Designing a nanobody against cysteine-rich DPF motif domain-containing protein 1

The target is cysteine-rich DPF motif domain-containing protein 1 from the fish group Otophysi, possibly a single domain of it.

Target sequence: MDTSEGTVIGVFTCEQCDLSSPYTFYGQKPPNTRAIVLLEECYGMRDPFNPEREKFLVLGSKCCLCKKTVCVGTECSIFYTKRFCLPCVREHLEQFPEQIQMELAKKKTAKKM

The binder is a 122-residue nanobody, numbered sequentially along its chain, with three binding loops called CDR1, CDR2 and CDR3.

Starting sequence: QVQLQESGGGLVQAGGSLRLSCAKSGRGYSIVGMGWFRQAPGKEREFVAAIFWNGGITNYADSVKGRFTILRDKGMNTAYLQMNSLEPEDTAVYYCAADLFNYKLNSLSLFWGQGTQVTVSS

In silico complex, binder last:
């Protein structure tokens, strides 16, 4: 593998969990992919363990409501047509489908062990 | 200077378990991810498993899903590959790989360990 291939554009930081990672692209069209167009502009990087170089990892994107940068982790955001950070989902809960409401209710009642 | 210290290989009977370790040492780099590849005699090196350091996202080759688990200990700069239900087809040299970020050079580099033999007898 070429050690200089992953030119870094900047550092992605999730404003919910403080996850921090270099990123190598921002946008809807990851580099070195044939026909993949993401549903929104995302921060991403090359897959460090894929020798084909046609695959990538999505790190996160901006919450469509509050514009905070949030990672794709399920403790930080959800994707429903666009990315929403969990605080914004909770603040506007009734505007989301019932299945999403139930999933968030499970998280609030997570086991205390 | 960066070093990847591997351990945990050996000989085991089919159905058995082994746990590989890979510890990164050296200054000037931060870990973005760690993983394992393996190479059996006469075959191409193939991906086994990887873990993204921040967030803990894992990926597995289809041939090991459900049997292998990759874990990390951020404080020890170490990844572990728990290999259960081993089959003779898992016999290979397993290479730790670490994707490391050098903030001074603003670059990513993939570093490789020396390899660890895993042999599964029938």
């Amino acid at each position: 593998m070429d050690t200089s291939e992953g030119t870094v554009i900047g550092v992605f930081t999730c404003e919910q969990c403080d996850l921090s990672s270099p990123y190598t692209f921002y946008g809807q069209k990851p580099p070195n992919t044939r026909a993949i167009v993401l549903l929104e502009e995302c921060y991403g990087m090359r897959d460090p363990f894929n020798p084909e170089r046609e695959k990538f990892l999505v790190l996160g994107s901006k919450c469509c409501l509050c514009k905070k940068t949030v990672c794709v982790g399920t403790e930080c955001s959800i994707f429903y047509t666009k990315r929403f950070c969990l605080p914004c989902v909770r603040e506007h809960l009734e505007q989301f489908p019932e299945q999403i409401q139930m999933e968030l209710a499970k998280k609030k009642t997570a086991k205390k062990m | 200077q960066v070093q990847l210290q591997e351990s945990g290989g050996g000989l085991v009977q089919a159905g058995g378990s082994l746990r590989l370790s890979c510890a990164k040492s050296g200054r000037g780099y931060s870990i973005v991810g760690m993983g394992w590849f393996r190479q059996a005699p006469g075959k191409e090196r193939e991906f086994v498993a990887a873990i993204f350091w921040n967030g803990g996202i894992t990926n597995y080759a289809d041939s090991v899903k459900g049997r292998f688990t990759i874990l990390r200990d951020k404080g020890m700069n170490t990844a572990y590959l728990q290999m259960n239900s081993l089959e003779p087809e898992d016999t290979a040299v397993y290479y730790c790989a670490a994707d490391l970020f050098n903030y001074k050079l603003n670059s990513l580099s993939l570093f490789w360990g020396q390899g660890t033999q895993v042999t599964v007898s029938s």

The site combines target strands, bearing Leu19, Pro22, Met45 and Leu57, with loops bearing Val8, Pro48 and Phe49. At the start, binder Phe37, Phe47, Ala50 and Leu110 gather around target Phe49, while CDR2 reaches target Leu19 and Leu57, and CDR3 covers target Val8. All structures and binding effects here are computed, and none is measured. Each trial edits the best design so far, called the parent.

A97W, compared with the parent, is predicted to reduce affinity. Ala97 in CDR3 only grazes target Phe49, and the variant cannot be placed reliably on the target. Tryptophan may simply need more room than this position offers.

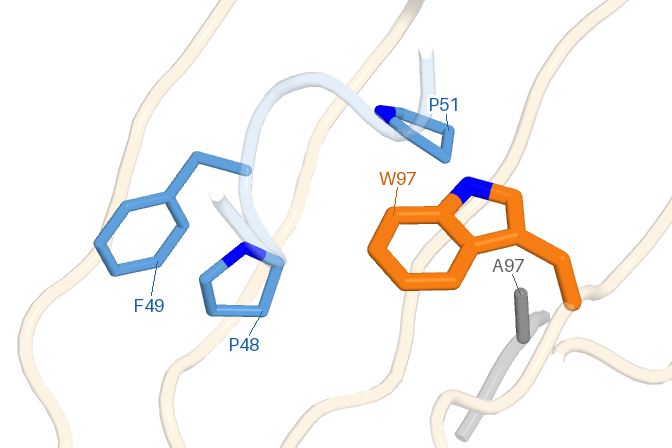
A97W near target Pro48, Phe49 and Pro51, with the old side chain gray, the new one orange and target residues blue. In every panel, a dashed line is a polar contact in that particular model; the text counts only contacts that most of the models share.

Where D99S is made, predicted affinity climbs. Asp99 in CDR3 forms a salt bridge with target Arg46 and rests against Pro48. Serine gives up the bridge and meets target Pro48 and Phe49, while binder Asn54 rearranges its contacts. A small neutral group may suit these nonpolar neighbours better than a charge that must shed water. D99S is carried forward.

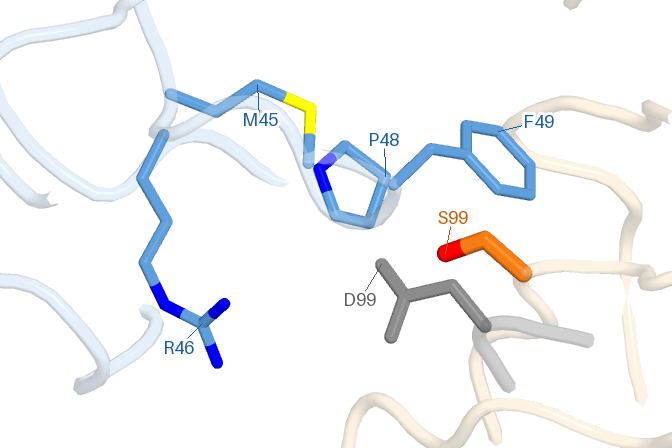
D99S beside target Met45, Arg46, Pro48 and Phe49.

G55N, within CDR2, is predicted to disfavor binding. Binder Gly55 lies at the edge of contact with target Cys71 and Gly73, and no dependable pose emerges with asparagine. The loop may need glycine's small size or backbone freedom.

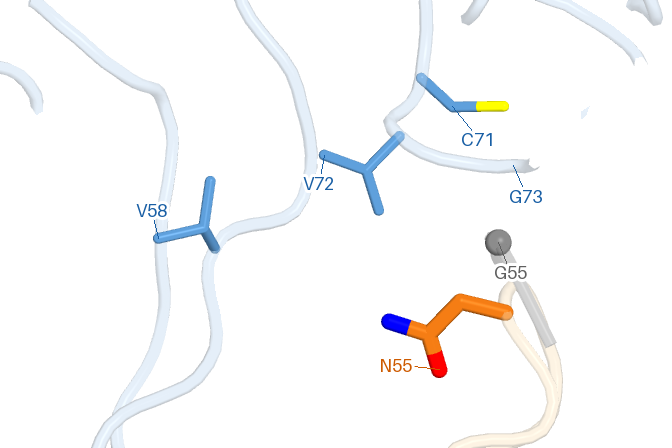
G55N beside target Val58, Cys71, Val72 and Gly73.

Our model suggests that A50P hinders recognition of the target. Ala50 in CDR2 sets its methyl group against target Phe49. The variant's placement is uncertain, but proline restricts the backbone and removes a hydrogen bond donor, which could distort this surface.

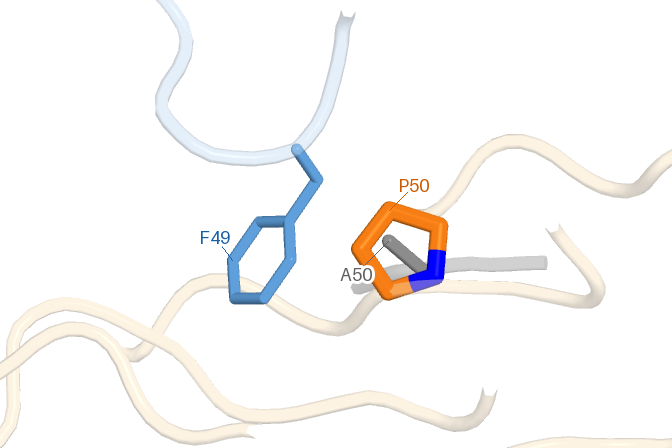
A50P beside target Phe49.

By the model's reckoning, the M34I+N106F variant is a stronger binder than the parent. Position 34 in CDR1 only brushes target Phe49 with either residue. In CDR3, Asn106 contacts target Val8, whereas Phe106 extends across Val8, Gly10 and Val11. This broader nonpolar contact is a plausible reason, although the trial cannot divide the credit between the edits. Both are carried forward.

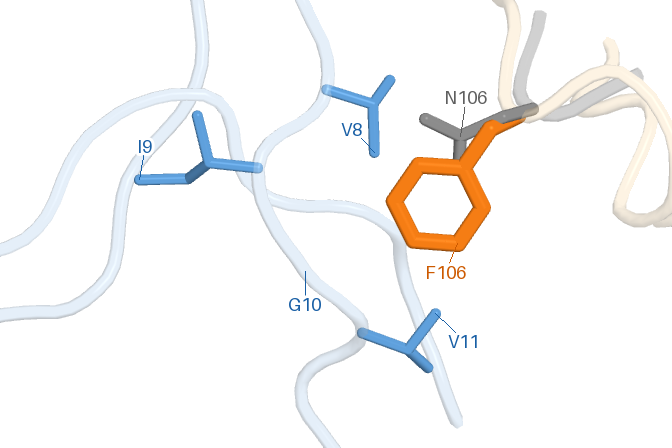
N106F beside target Val8, Ile9, Gly10 and Val11.

G35D+F106K is predicted to reduce affinity sharply relative to the parent. The variant has no trustworthy pose. Aspartate at CDR1 position 35 would put a charge near target Phe49, and lysine replaces the ring lying on target Val8, Gly10 and Val11. Either charge could be costly in such nonpolar surroundings.

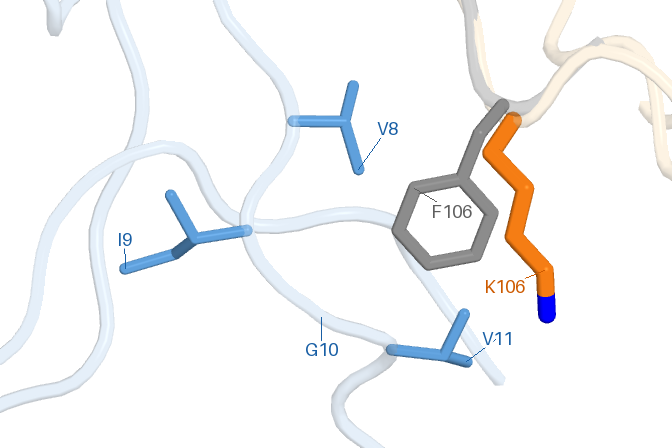
F106K, laid onto the parent's pose, beside target Val8, Ile9, Gly10 and Val11.

Where G33S is made, computed affinity falls steeply. Gly33 in CDR1 has only marginal contact with target Phe49, and the variant's position is unresolved, so contacts do not explain the loss. Perhaps even a small side chain disturbs the loop.

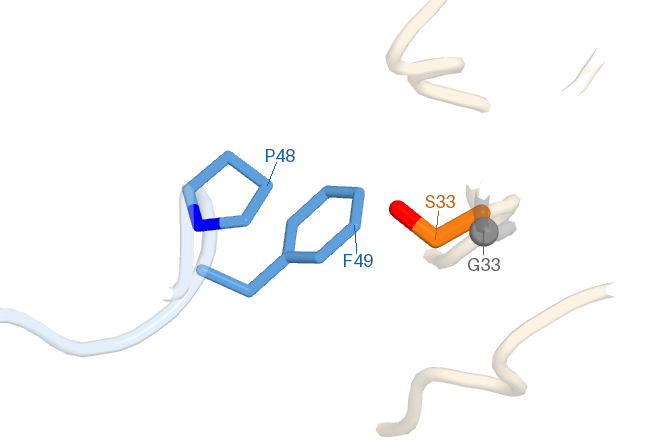
G33S beside target Pro48 and Phe49.

F52A, within CDR2, is expected to disfavor binding strongly. In the parent, Phe52 lies against target Pro48, Phe49 and Leu57. The model cannot settle on a pose for the variant, but a methyl group would presumably leave much of that hydrophobic patch uncovered.

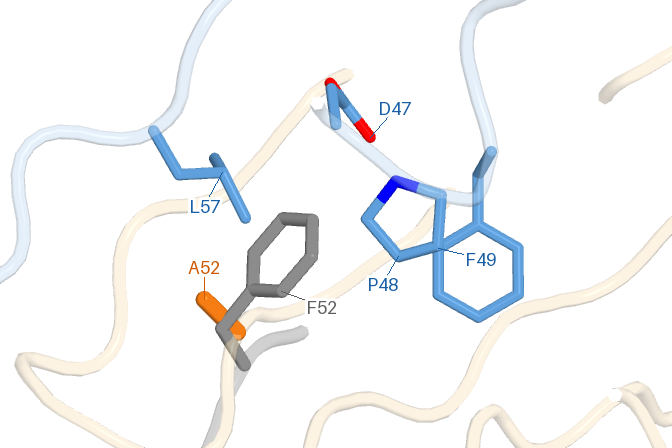
F52A beside target Asp47, Pro48, Phe49 and Leu57.

Our model suggests that S99E+F106N greatly hinders recognition. Glutamate returns a negative charge to the position beside target Pro48, while asparagine removes the ring from target Val8, Gly10 and Val11. Both run against edits kept earlier, but the variant lacks a reliable pose and their shares of the loss are unknown.

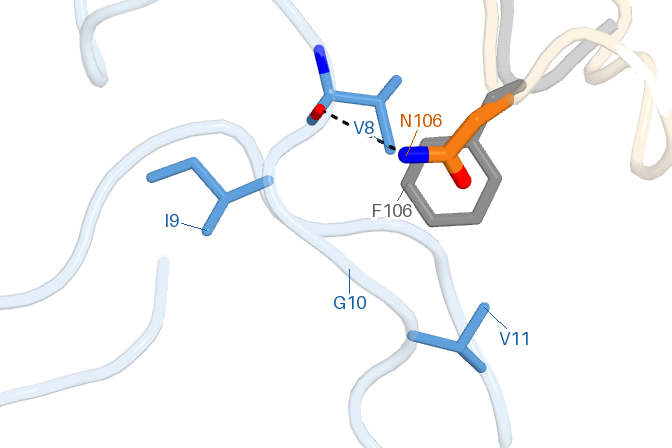
F106N beside target Val8, Ile9, Gly10 and Val11.

By the model's reckoning, the F52L variant is a much weaker binder than the parent. Leucine still reaches target Pro48, Phe49 and Leu57, and little changes elsewhere, so the contacts alone do not account for the drop. Taken with F52A, this suggests a need for the broad, flat ring of phenylalanine.

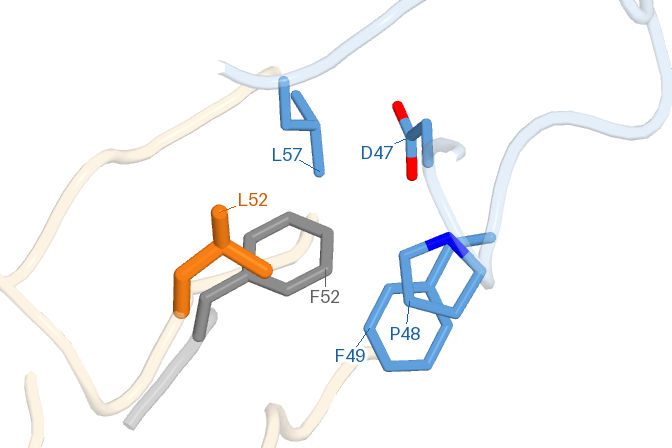
F52L beside target Asp47, Pro48, Phe49 and Leu57.

N54V, compared with the parent, is predicted to enhance affinity. Asn54 in CDR2 contacts target Phe12, Ser21 and Leu59. Valine keeps these and adds target Leu19 and Ser20, while binder Ser99 regains a contact with target Phe49 that lapsed with M34I+N106F. A compact nonpolar side chain probably suits this partly hydrophobic strand surface better than an amide does. N54V is carried forward.

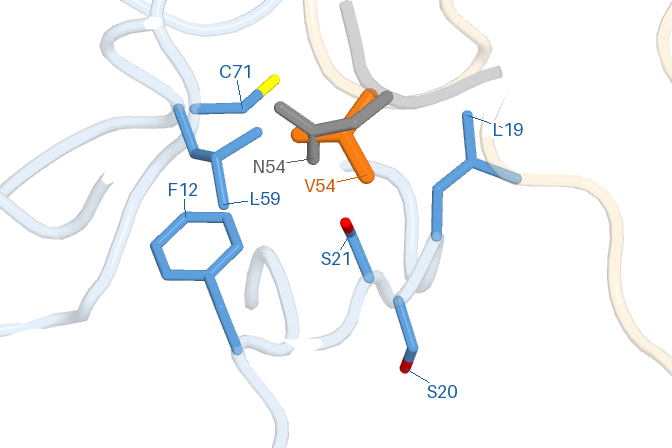
N54V among target Phe12, Leu19, Ser20, Ser21, Leu59 and Cys71.

Where G55F is made, modelled affinity drops sharply. Binder Gly55 only skirts target Cys71, Val72 and Gly73, whereas phenylalanine presses against target Leu59, Cys71 and Val72. Its binder neighbour Val54, however, loses target Phe12, Ser20 and Ser21. The ring appears to gain its contacts at the expense of a better fit next door.

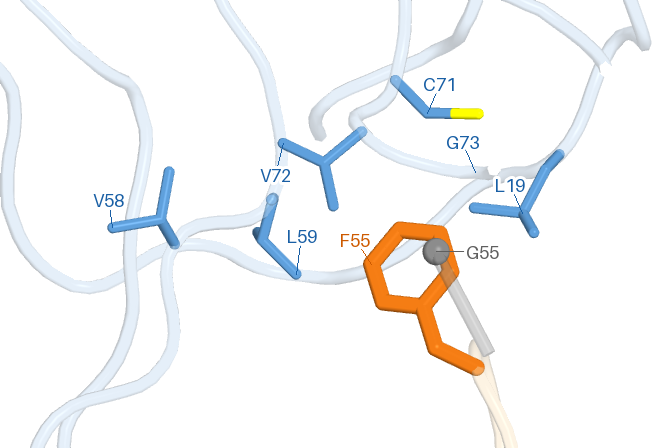
G55F among target Leu19, Val58, Leu59, Cys71, Val72 and Gly73.

G35T+L110I, within CDR1 and CDR3, is predicted to disfavor binding heavily. Threonine makes fuller contact with target Phe49 than glycine does, and isoleucine keeps leucine's contact with that ring. Yet binder Phe47, Ala50 and Phe52 all lose touch with it, suggesting that the edits unseat it from its pocket.

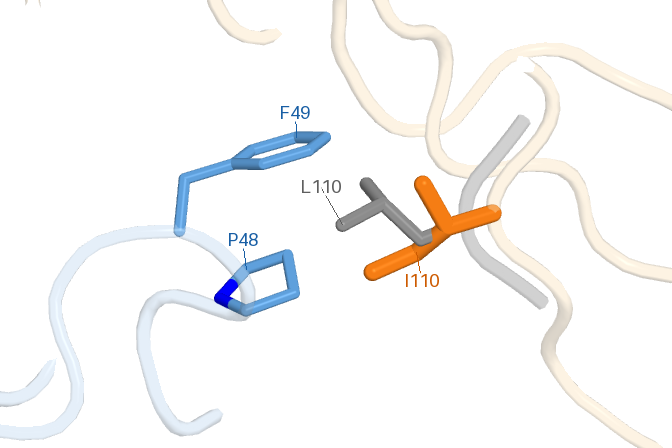
L110I beside target Pro48 and Phe49.

Our model suggests that G55A+S99D severely hinders recognition. Binder Asp99 restores the salt bridge to target Arg46, but the pose shifts and binder Ala55 now grazes target Leu19. Binder Phe52 loses target Pro48, and binder Val54 loses target Phe12 and Ser20. Either edit could be responsible, and neither the bridge nor new contacts elsewhere make up the difference.

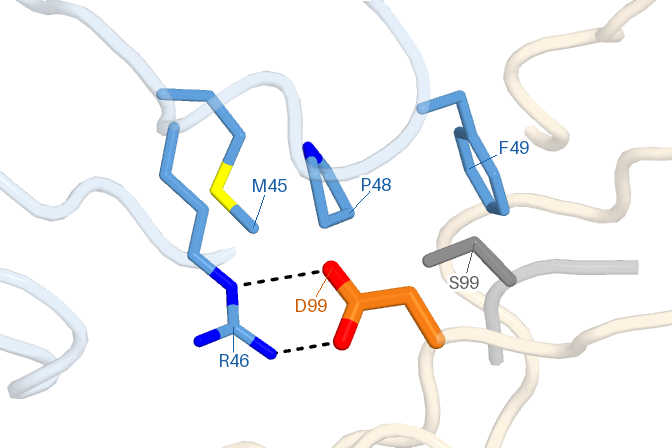
S99D beside target Met45, Arg46, Pro48 and Phe49.

By the model's reckoning, the L110I variant is about as good a binder as the parent. Isoleucine keeps the contact with target Phe49 and adds Pro48 without clear benefit, so the parent retains Leu110. This neutral result points to G35T, alone or in combination, as the source of the loss with G35T+L110I.

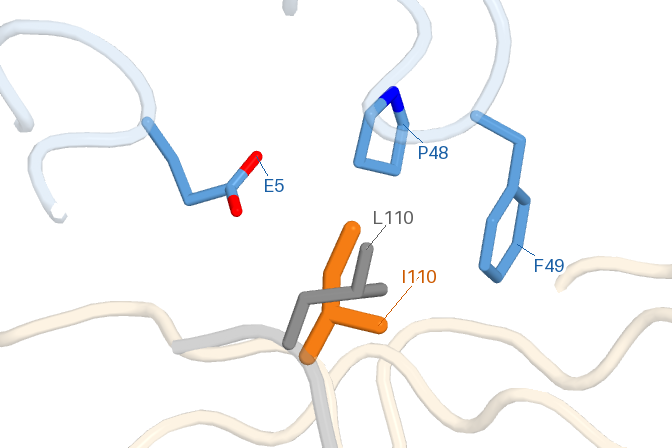
L110I beside target Glu5, Pro48 and Phe49.

A97Y, compared with the parent, is predicted to reduce affinity. By now binder Ala97 sits against target Phe49, and tyrosine does too, so the contacts offer no clear explanation. Together with A97W, the result suggests that large aromatic side chains crowd this position.

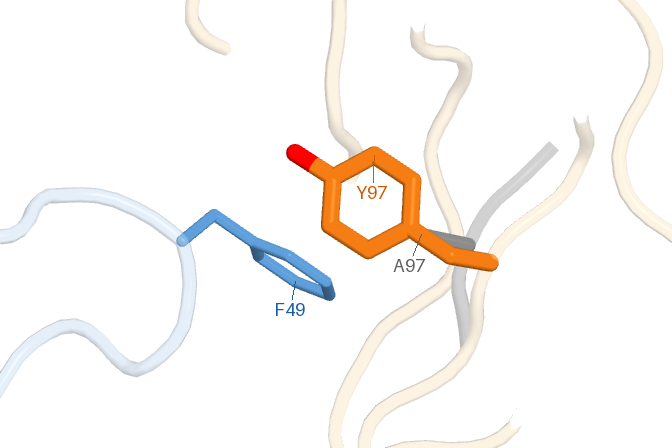
A97Y beside target Phe49.

The best design carries M34I+N54V+D99S+N106F. It is predicted to bind far better than the starting design, and its interface is modelled with confidence.

Final sequence: QVQLQESGGGLVQAGGSLRLSCAKSGRGYSIVGIGWFRQAPGKEREFVAAIFWVGGITNYADSVKGRFTILRDKGMNTAYLQMNSLEPEDTAVYYCAASLFNYKLFSLSLFWGQGTQVTVSS

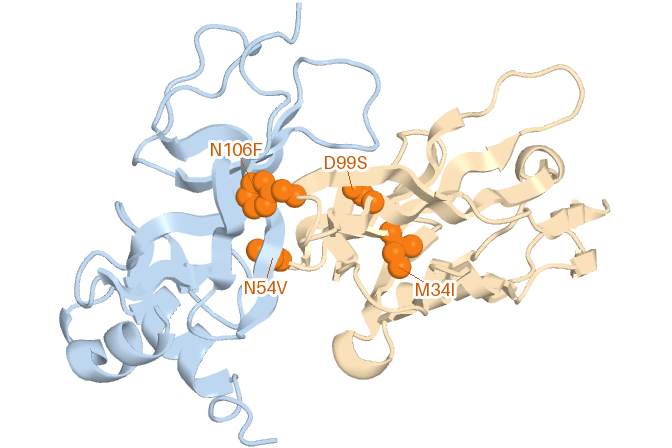
The final complex, with the target pale blue, the binder pale orange and side chains that differ from the start as orange spheres.

The predictions favor a largely nonpolar binder surface that leaves room for target Phe49. Binder Phe37 and Phe47 from the framework surround that ring together with Ala50, Phe52, Ala97, Ser99 and Leu110. Among the residues tried, they favor phenylalanine at binder position 52, alanine at 50 and 97, and small, neutral serine at 99, while 110 accepts leucine or isoleucine.

Beyond this pocket, they favor valine at binder position 54, against target Phe12, Leu19 and Leu59, and probably phenylalanine at 106, across target Val8, Gly10 and Val11, although that position is never edited alone. Binder Val32, Phe101 and Leu108 cover target Pro22 and its surroundings, but their preferences are untested.

The predictions argue against replacing binder Gly33 or Gly55, placing proline at 50, enlarging 97 or removing the ring at 52. Less directly, the paired edits argue for keeping binder Gly35 and avoiding charge at 99 and 106. A new contact or salt bridge is not expected to help when it comes at the cost of the packing around it.